User: The target is a discoidin domain-containing protein from Actinomycetes, possibly just one domain of it: MTHTQAPTALTLDIALGEPRQISRVDLHTLDTERYPASSVGLRDWDVQARVDGQWRTVAQVRGNTAGMARSDFAPVTADAVRVSALASNGANDYTRIIEIEVRP

The starting minibinder is: DDDEDSIRVRILLILKLEKGKKIKDIEAEIEIYDGRKSKGKIRVRYDKDGNIVEKTVYDSNDPNELLEQLRKLIEELLQ

Predicted complex (target, then binder):
Amino acid sequence: MTHTQAPTALTLDIALGEPRQISRVDLHTLDTERYPASSVGLRDWDVQARVDGQWRTVAQVRGNTAGMARSDFAPVTADAVRVSALASNGANDYTRIIEIEVRP
Amino acid sequence: DDDEDSIRVRILLILKLEKGKKIKDIEAEIEIYDGRKSKGKIRVRYDKDGNIVEKTVYDSNDPNELLEQLRKLIEELLQ
């Protein structure tokens, strides 16, 4: 039997096109009356920015129970953002919607 | 006003699990916005081994960029 599991960890790279000054990343996770974020949403993640070809950690979220988490950081000029989803609340046999906004 | 300077990525992942919590297939949809303009949307279904079994390209001039984003995500999910 192949050792296959449904991991909660995902890494998403968001290309910004050209280098842009950014200072904020918002992550939206599933959060409805029937499926509240505290039960099913994303719990732990890292935010990294690629600056001059090198990844720099700009935020770490741990223990999130909200439908949206705002991460503010000192402005950097980046051409990409990386979100590393490390853990979710609850079981992982359901649909999950994530929206990520990268802002100056 | 703030939307004009933002990059937004929306991802919908649907994991179909079989008995024993093993992945049966994955249905994924990704849409990327640069400001108010969508750069396109694709929907892809993958089998348990990561092979594409269905692909729908909605409004995208270069769906390969969106496919590469999904490929990375699916590869990490199935590692």

Reply: Every structure and binding verdict here comes from computation rather than experiment.

User: Does the binder swap p.Glu76Gln leave affinity intact?

Reply: Predicted affinity actually rises sharply, and this design becomes the parent. On the binder's helix, Glu76 rests against target Thr11 and hydrogen-bonds to it. Gln76 bonds to the backbone of that threonine and also reaches target Leu10, while binder Gln69 gains target Leu12 and binder Leu17 leaves target Asp93. A neutral amide may suit this partly nonpolar strand better than a charge.

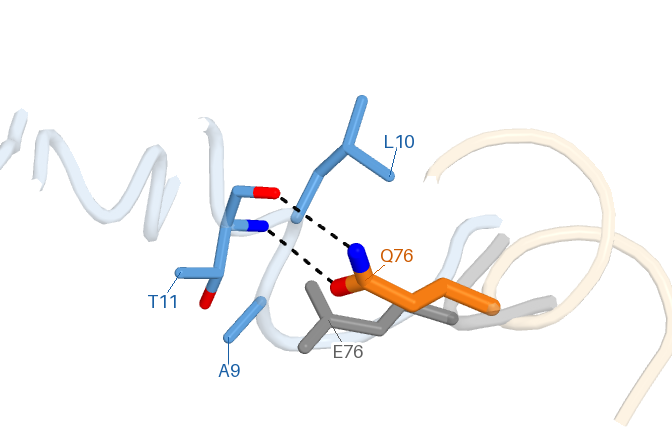
The p.Glu76Gln swap, with the old side chain gray, the new one orange, and target Ala9, Leu10 and Thr11 blue. The close-ups each come from a single predicted structure, whose polar contacts are dashed; a bond that most other predictions lack is treated as absent in the text.

User: Does p.Ser6Val improve complementarity at the interface?

Reply: No, predicted binding worsens greatly. The binder's loop residue Ser6 only grazes target Glu101, Val102 and Arg103. With valine there is no reliable placement of the binder, a loss those faint contacts don't explain.

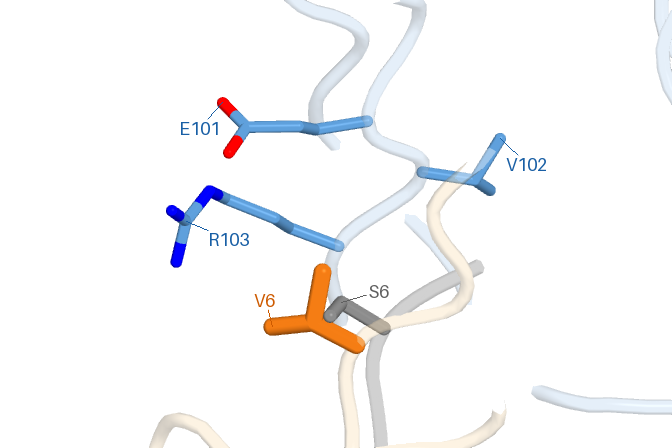
The p.Ser6Val swap with target Glu101, Val102 and Arg103.

User: Would p.Ser6Asp + p.Lys21Leu outcompete the parent?

Reply: No, it is predicted to lose. Binder Asp6 meets target Pro104, and Leu21 reaches target Ala6, where lysine has no lasting partner. However, the binder shifts and its Gln69 leaves target Leu12. New contacts need not add up to a better interface.

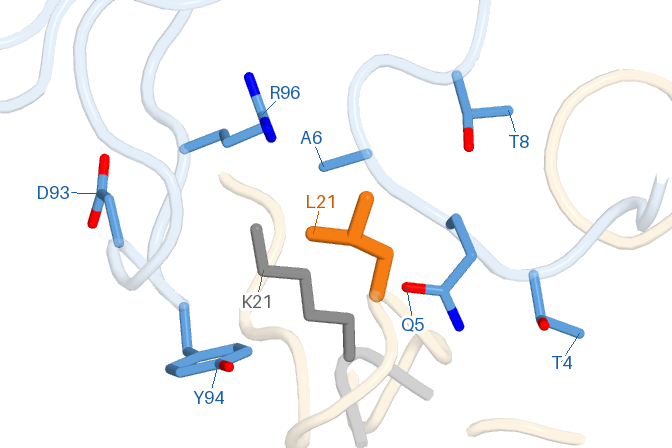
The p.Lys21Leu swap near target Ala6, Tyr94 and Arg96, with the old binder laid onto the new pose.

User: Which way does affinity move with p.Ile32Lys + p.Glu65Thr + p.Ile74Val?

Reply: Steeply downward in the prediction, with no dependable bound arrangement. None of these binder positions steadily touches the target in the parent. The damage may be indirect, since charging one isoleucine and shortening another could unsettle the binder's own fold.

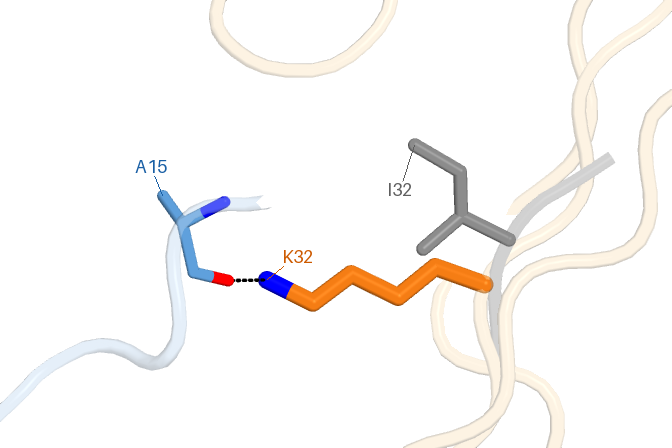
The p.Ile32Lys swap with target Ala15.

User: Is p.Ile7Arg + p.Leu73Ile + p.Gln79Leu an upgrade over the parent?

Reply: No, it's a large predicted downgrade, and no credible complex emerges. In the parent, binder Ile7 lies against target Leu16 and Arg20 and pairs backbones with Val102. Binder Leu73 contacts target Leu10, and binder Gln79 brushes target His3. An arginine beside target Arg20 could be repelled, though that swap isn't isolated.

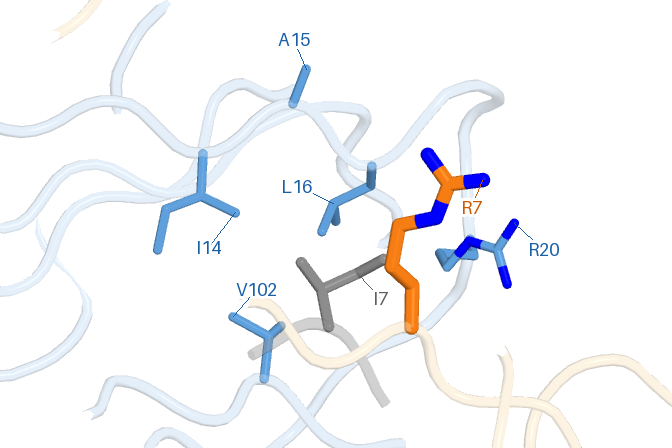
The p.Ile7Arg swap with target Leu16, Arg20 and Val102.

User: Does p.Asp2Asn + p.Ser6Val leave affinity intact?

Reply: No, computed affinity drops a long way. Binder residue 2 loses its light touch on target Arg103 and Pro104, while Val6 presses on target Glu101 and Arg103 more than serine does. Binder Arg8 gains a salt bridge to target Glu101 but also nears the positive target Arg103, which may offset it.

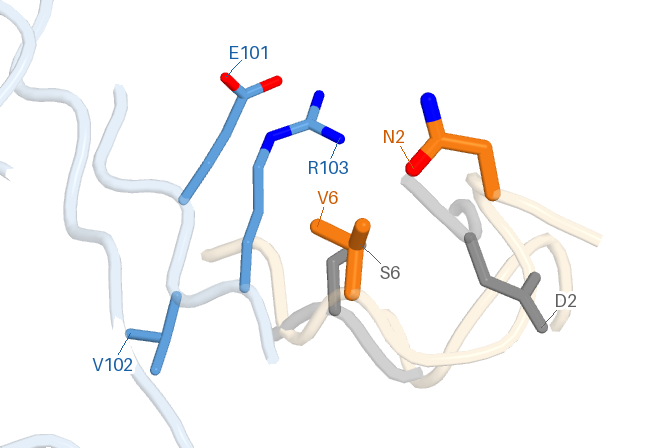
The p.Asp2Asn + p.Ser6Val swaps with target Glu101, Val102 and Arg103.

User: Does p.Arg8Lys + p.Ile14Tyr + p.Gln79Asn improve the fit?

Reply: No, modelled binding is much worse, and the binder's position becomes uncertain. The parent's Arg8 forms a salt bridge with target Glu99 and lies along Glu101, whereas its Ile14 and Gln79 make little or no contact. Lysine keeps the charge but has less reach, one possible cause among the three swaps.

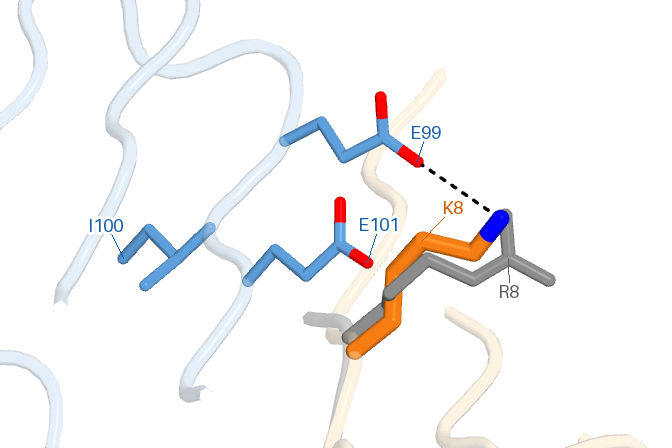
The p.Arg8Lys swap with target Glu99, Ile100 and Glu101.

User: Would p.Asp5Asn + p.Ser6Val + p.Leu13Ile outcompete the parent?

Reply: Yes, it is predicted to, and all three swaps carry forward. Binder Asn5 keeps the contact with target Pro104, and binder Ile13 keeps the backbone hydrogen bond to target Arg96. Val6 settles against target Glu101 and Arg103, although binder Gln69 loses target Leu12. The same valine fares badly alone and with p.Asp2Asn, so its effect seems to depend on its companions, for reasons the contacts don't reveal.

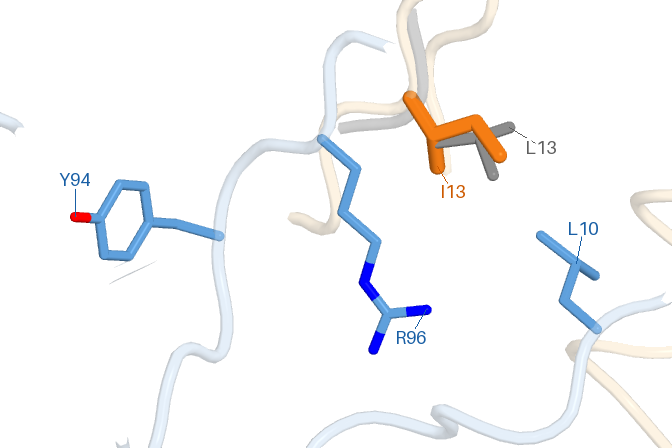
The p.Leu13Ile swap with target Leu10, Tyr94 and Arg96.

User: In which direction does p.Ile14Pro + p.Lys21Asn take affinity?

Reply: Far downward, as modelled. Faint contacts with target Tyr94, Thr95 and Thr4 vanish, and the binder moves. Its Leu77 gains target Thr95, but it loses packing against target Ile97 and hydrogen bonds to the backbones of target Arg96 and Thr11. Proline lacks a backbone NH and may distort the binder's first strand.

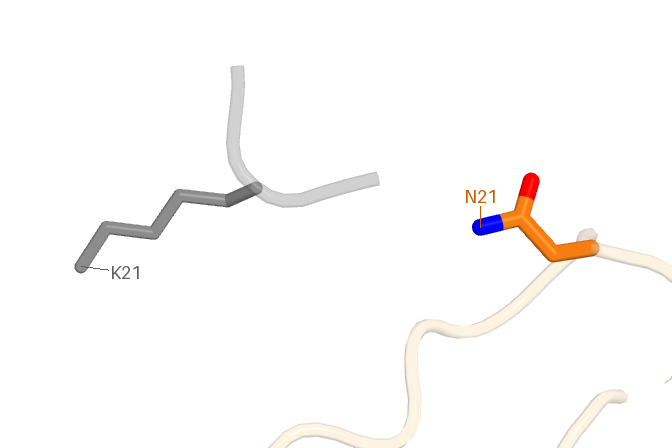
The p.Lys21Asn swap, with the old binder laid onto the new pose and no target residue near enough to draw.

User: Is p.Leu12Tyr + p.Asp34Gly an upgrade?

Reply: No, it's a major downgrade in predicted binding. Binder Leu12 sits against target Ile97, whereas tyrosine only skims target Ile98. Glycine removes the salt bridge from binder Asp34 to target Arg20. Either loss could matter.

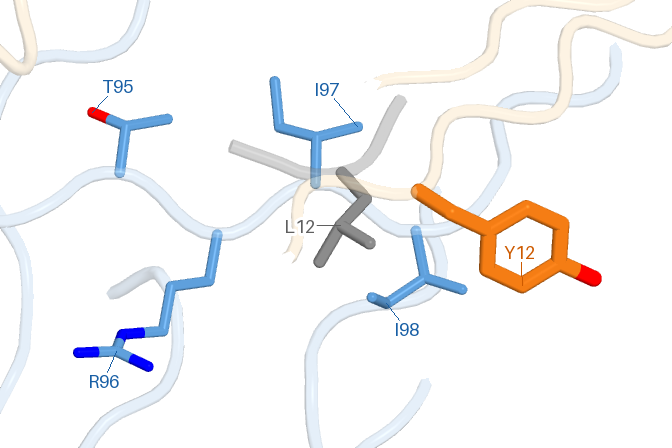
The p.Leu12Tyr swap with target Thr95, Arg96, Ile97 and Ile98.

User: Does p.Ile14Met + p.Leu15Ala + p.Leu73Met preserve affinity?

Reply: No, expected affinity drops. Binder Met14 makes firmer contact with target Thr95, but Ala15 lacks leucine's backbone hydrogen bond to target Tyr94. On the binder's helix, Leu73 covers target Leu10 and Leu12, while methionine keeps only Leu10. The losses appear to outweigh the gain.

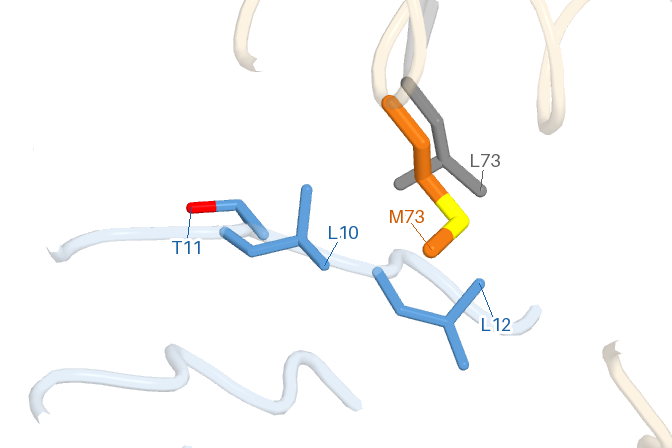
The p.Leu73Met swap with target Leu10, Thr11 and Leu12.

User: Does p.Asn5Phe + p.Arg8Gln + p.Leu77Met improve complementarity?

Reply: No, predicted binding worsens severely, leaving no trustworthy structure to inspect. The parent's Asn5 touches target Pro104, its Arg8 pairs with target Glu101, and its Leu77 meets target Pro7 and Leu10. Glutamine cannot form that salt bridge, but the other swaps may contribute too.

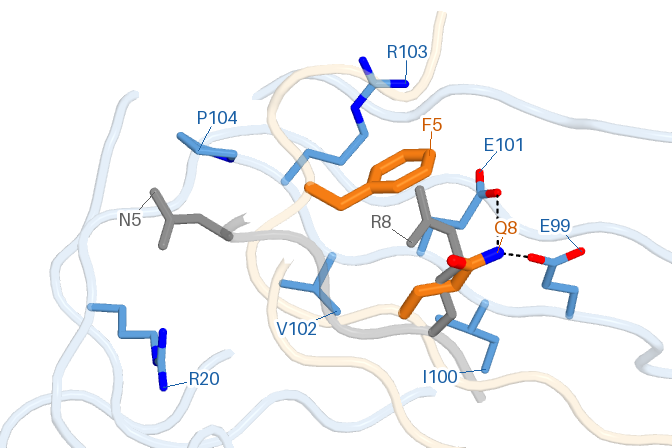
The p.Asn5Phe + p.Arg8Gln swaps with target Glu99, Glu101, Arg103 and Pro104.

User: Would p.Arg8His + p.Ile11Arg beat the parent to the target?

Reply: No, it is expected to lose heavily, and it finds no convincing pose. Histidine probably gives up the salt bridge to target Glu101. Binder Ile11 pairs backbones with target Ile98 and leans on target Leu12, so arginine there would put a charge in a greasy spot.

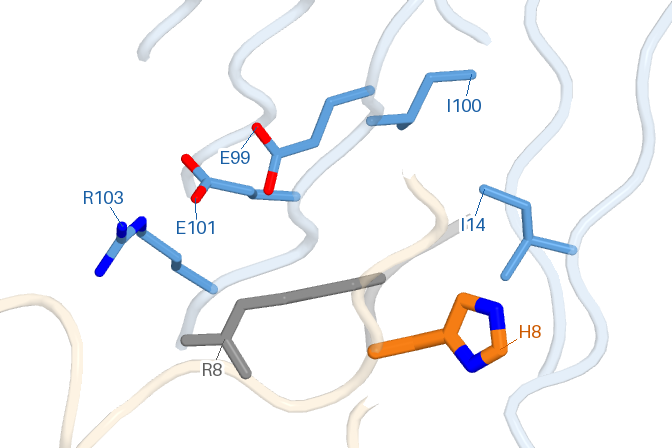
The p.Arg8His swap with target Glu99, Glu101 and Arg103.

User: Where does affinity go with p.Arg10Ile?

Reply: Nowhere much; predicted affinity stays about level, and the parent is kept. Isoleucine lies against target Glu99 as binder Arg10 does, suggesting that charge is dispensable at this strand position.

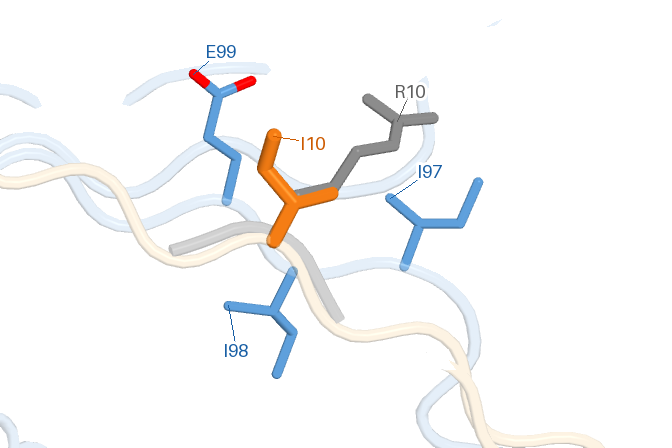
The p.Arg10Ile swap with target Ile97, Ile98 and Glu99.

User: Is p.Ile7Met + p.Leu12Ala + p.Leu73Gly a step up from the parent?

Reply: No, it's a large step down in the predictions, with no well-defined complex. Three nonpolar binder contacts change together: Ile7 on target Leu16 and Arg20, Leu12 on target Ile97, and Leu73 on target Leu10 and Leu12. Alanine and glycine probably leave gaps, and glycine may also weaken the helix.

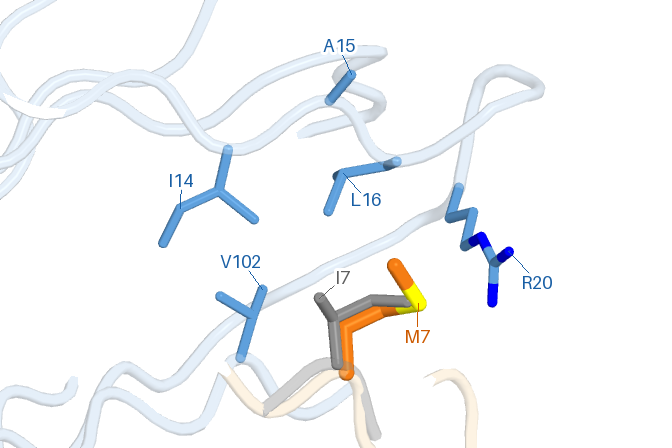
The p.Ile7Met swap with target Leu16, Arg20 and Val102.

User: Does p.Asp3Ser + p.Leu77Tyr leave affinity intact?

Reply: Predicted affinity in fact increases, making this the new parent. Ser3 gives up aspartate's salt bridge to target Arg103, and binder residue 77 trades target Pro7 and Leu10 for Tyr94. The binder repositions, so its Gln69 meets target Leu12 and Asp13 and its Lys72 forms a salt bridge with that aspartate. Its first strand loses contacts with target Leu12, Ile97 and Arg96. Aromatic packing and a better-engaged helix plausibly compensate, though neither swap is tested alone.

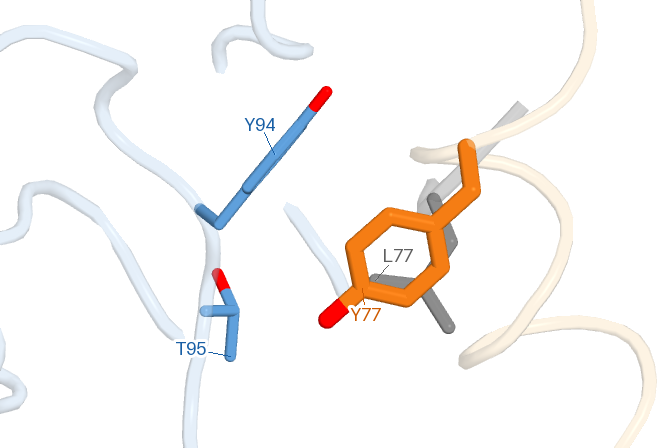
The p.Leu77Tyr swap with target Tyr94 and Thr95, the old binder laid onto the new pose.

User: Does p.Ile7Phe + p.Gln76Tyr make the interface more complementary?

Reply: No, computed binding is far worse. Binder Phe7 keeps target Leu16 and the backbone bond to Val102, but exchanges target Arg20 for Ile14. Binder Gln76 now lies against target Tyr94 and Thr95, bonding to the latter's backbone. Tyrosine instead bonds to the backbones of target Thr8 and Leu10 and loses Tyr94. One or both rings may be too bulky for the parent's arrangement.

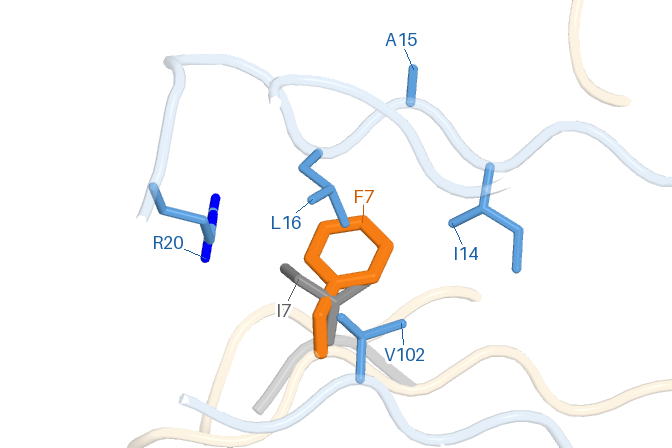
The p.Ile7Phe swap with target Ile14, Leu16, Arg20 and Val102.

User: Would p.Leu15Val outcompete the parent?

Reply: Plausibly not; the predictions have them evenly matched, so the parent stays. In this pose, neither side chain makes lasting contact with the target. Binder Arg10 loses a salt bridge to target Glu99 at no evident cost.

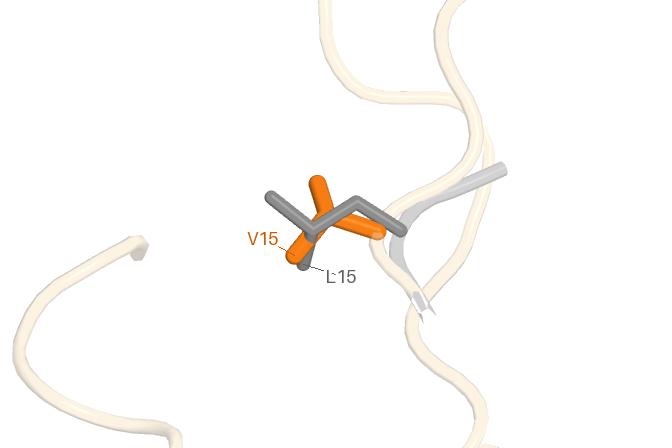
The p.Leu15Val swap, with no target residue near enough to draw.

User: Which design is best overall?

Reply: The one carrying p.Asp3Ser + p.Asp5Asn + p.Ser6Val + p.Leu13Ile + p.Glu76Gln + p.Leu77Tyr. It has a confidently modelled interface and is predicted to bind far better than the starting design.

Its sequence is: DDSENVIRVRILIILKLEKGKKIKDIEAEIEIYDGRKSKGKIRVRYDKDGNIVEKTVYDSNDPNELLEQLRKLIEQYLQ

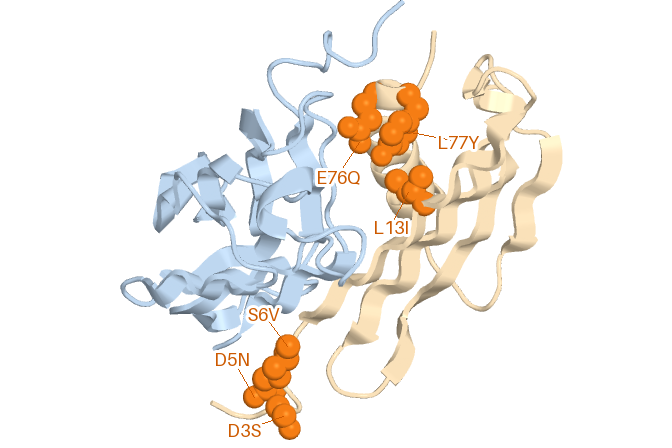
The whole final complex, with the target pale blue, the binder pale orange and the side chains that differ from the start as orange spheres.

User: What does this target want from a binder?

Reply: The predictions favor a strand whose residues 7, 9 and 11 pair backbones with target Val102, Ile100 and Ile98. These binder positions carry branched nonpolar side chains, with Ile7 against target Leu16 and Arg20, and Val9 against target Ile14. Binder Arg8 faces target Glu99 and Glu101, and binder Asp34 pairs with target Arg20. In the binder's loop, Asn5 and Val6 cover target Pro104, Glu101 and Arg103, though valine is favored only alongside p.Asp5Asn + p.Leu13Ile.

On the binder's helix, the clearest predicted preference is glutamine over glutamate at 76. Around it, the best design places Leu73 on target Leu10 and Leu12, Tyr77 on target Tyr94, and Gln69 and Lys72 at target Asp13.

Binder position 10 tolerates isoleucine, and 15 tolerates valine. The predictions disfavor designs that replace Arg8, put charge at 7 or 11, place rings at 7 and 76, give up leucine at 12 or 73, or bring proline into the first strand. Those warnings all come from combined swaps, so the share of each is uncertain.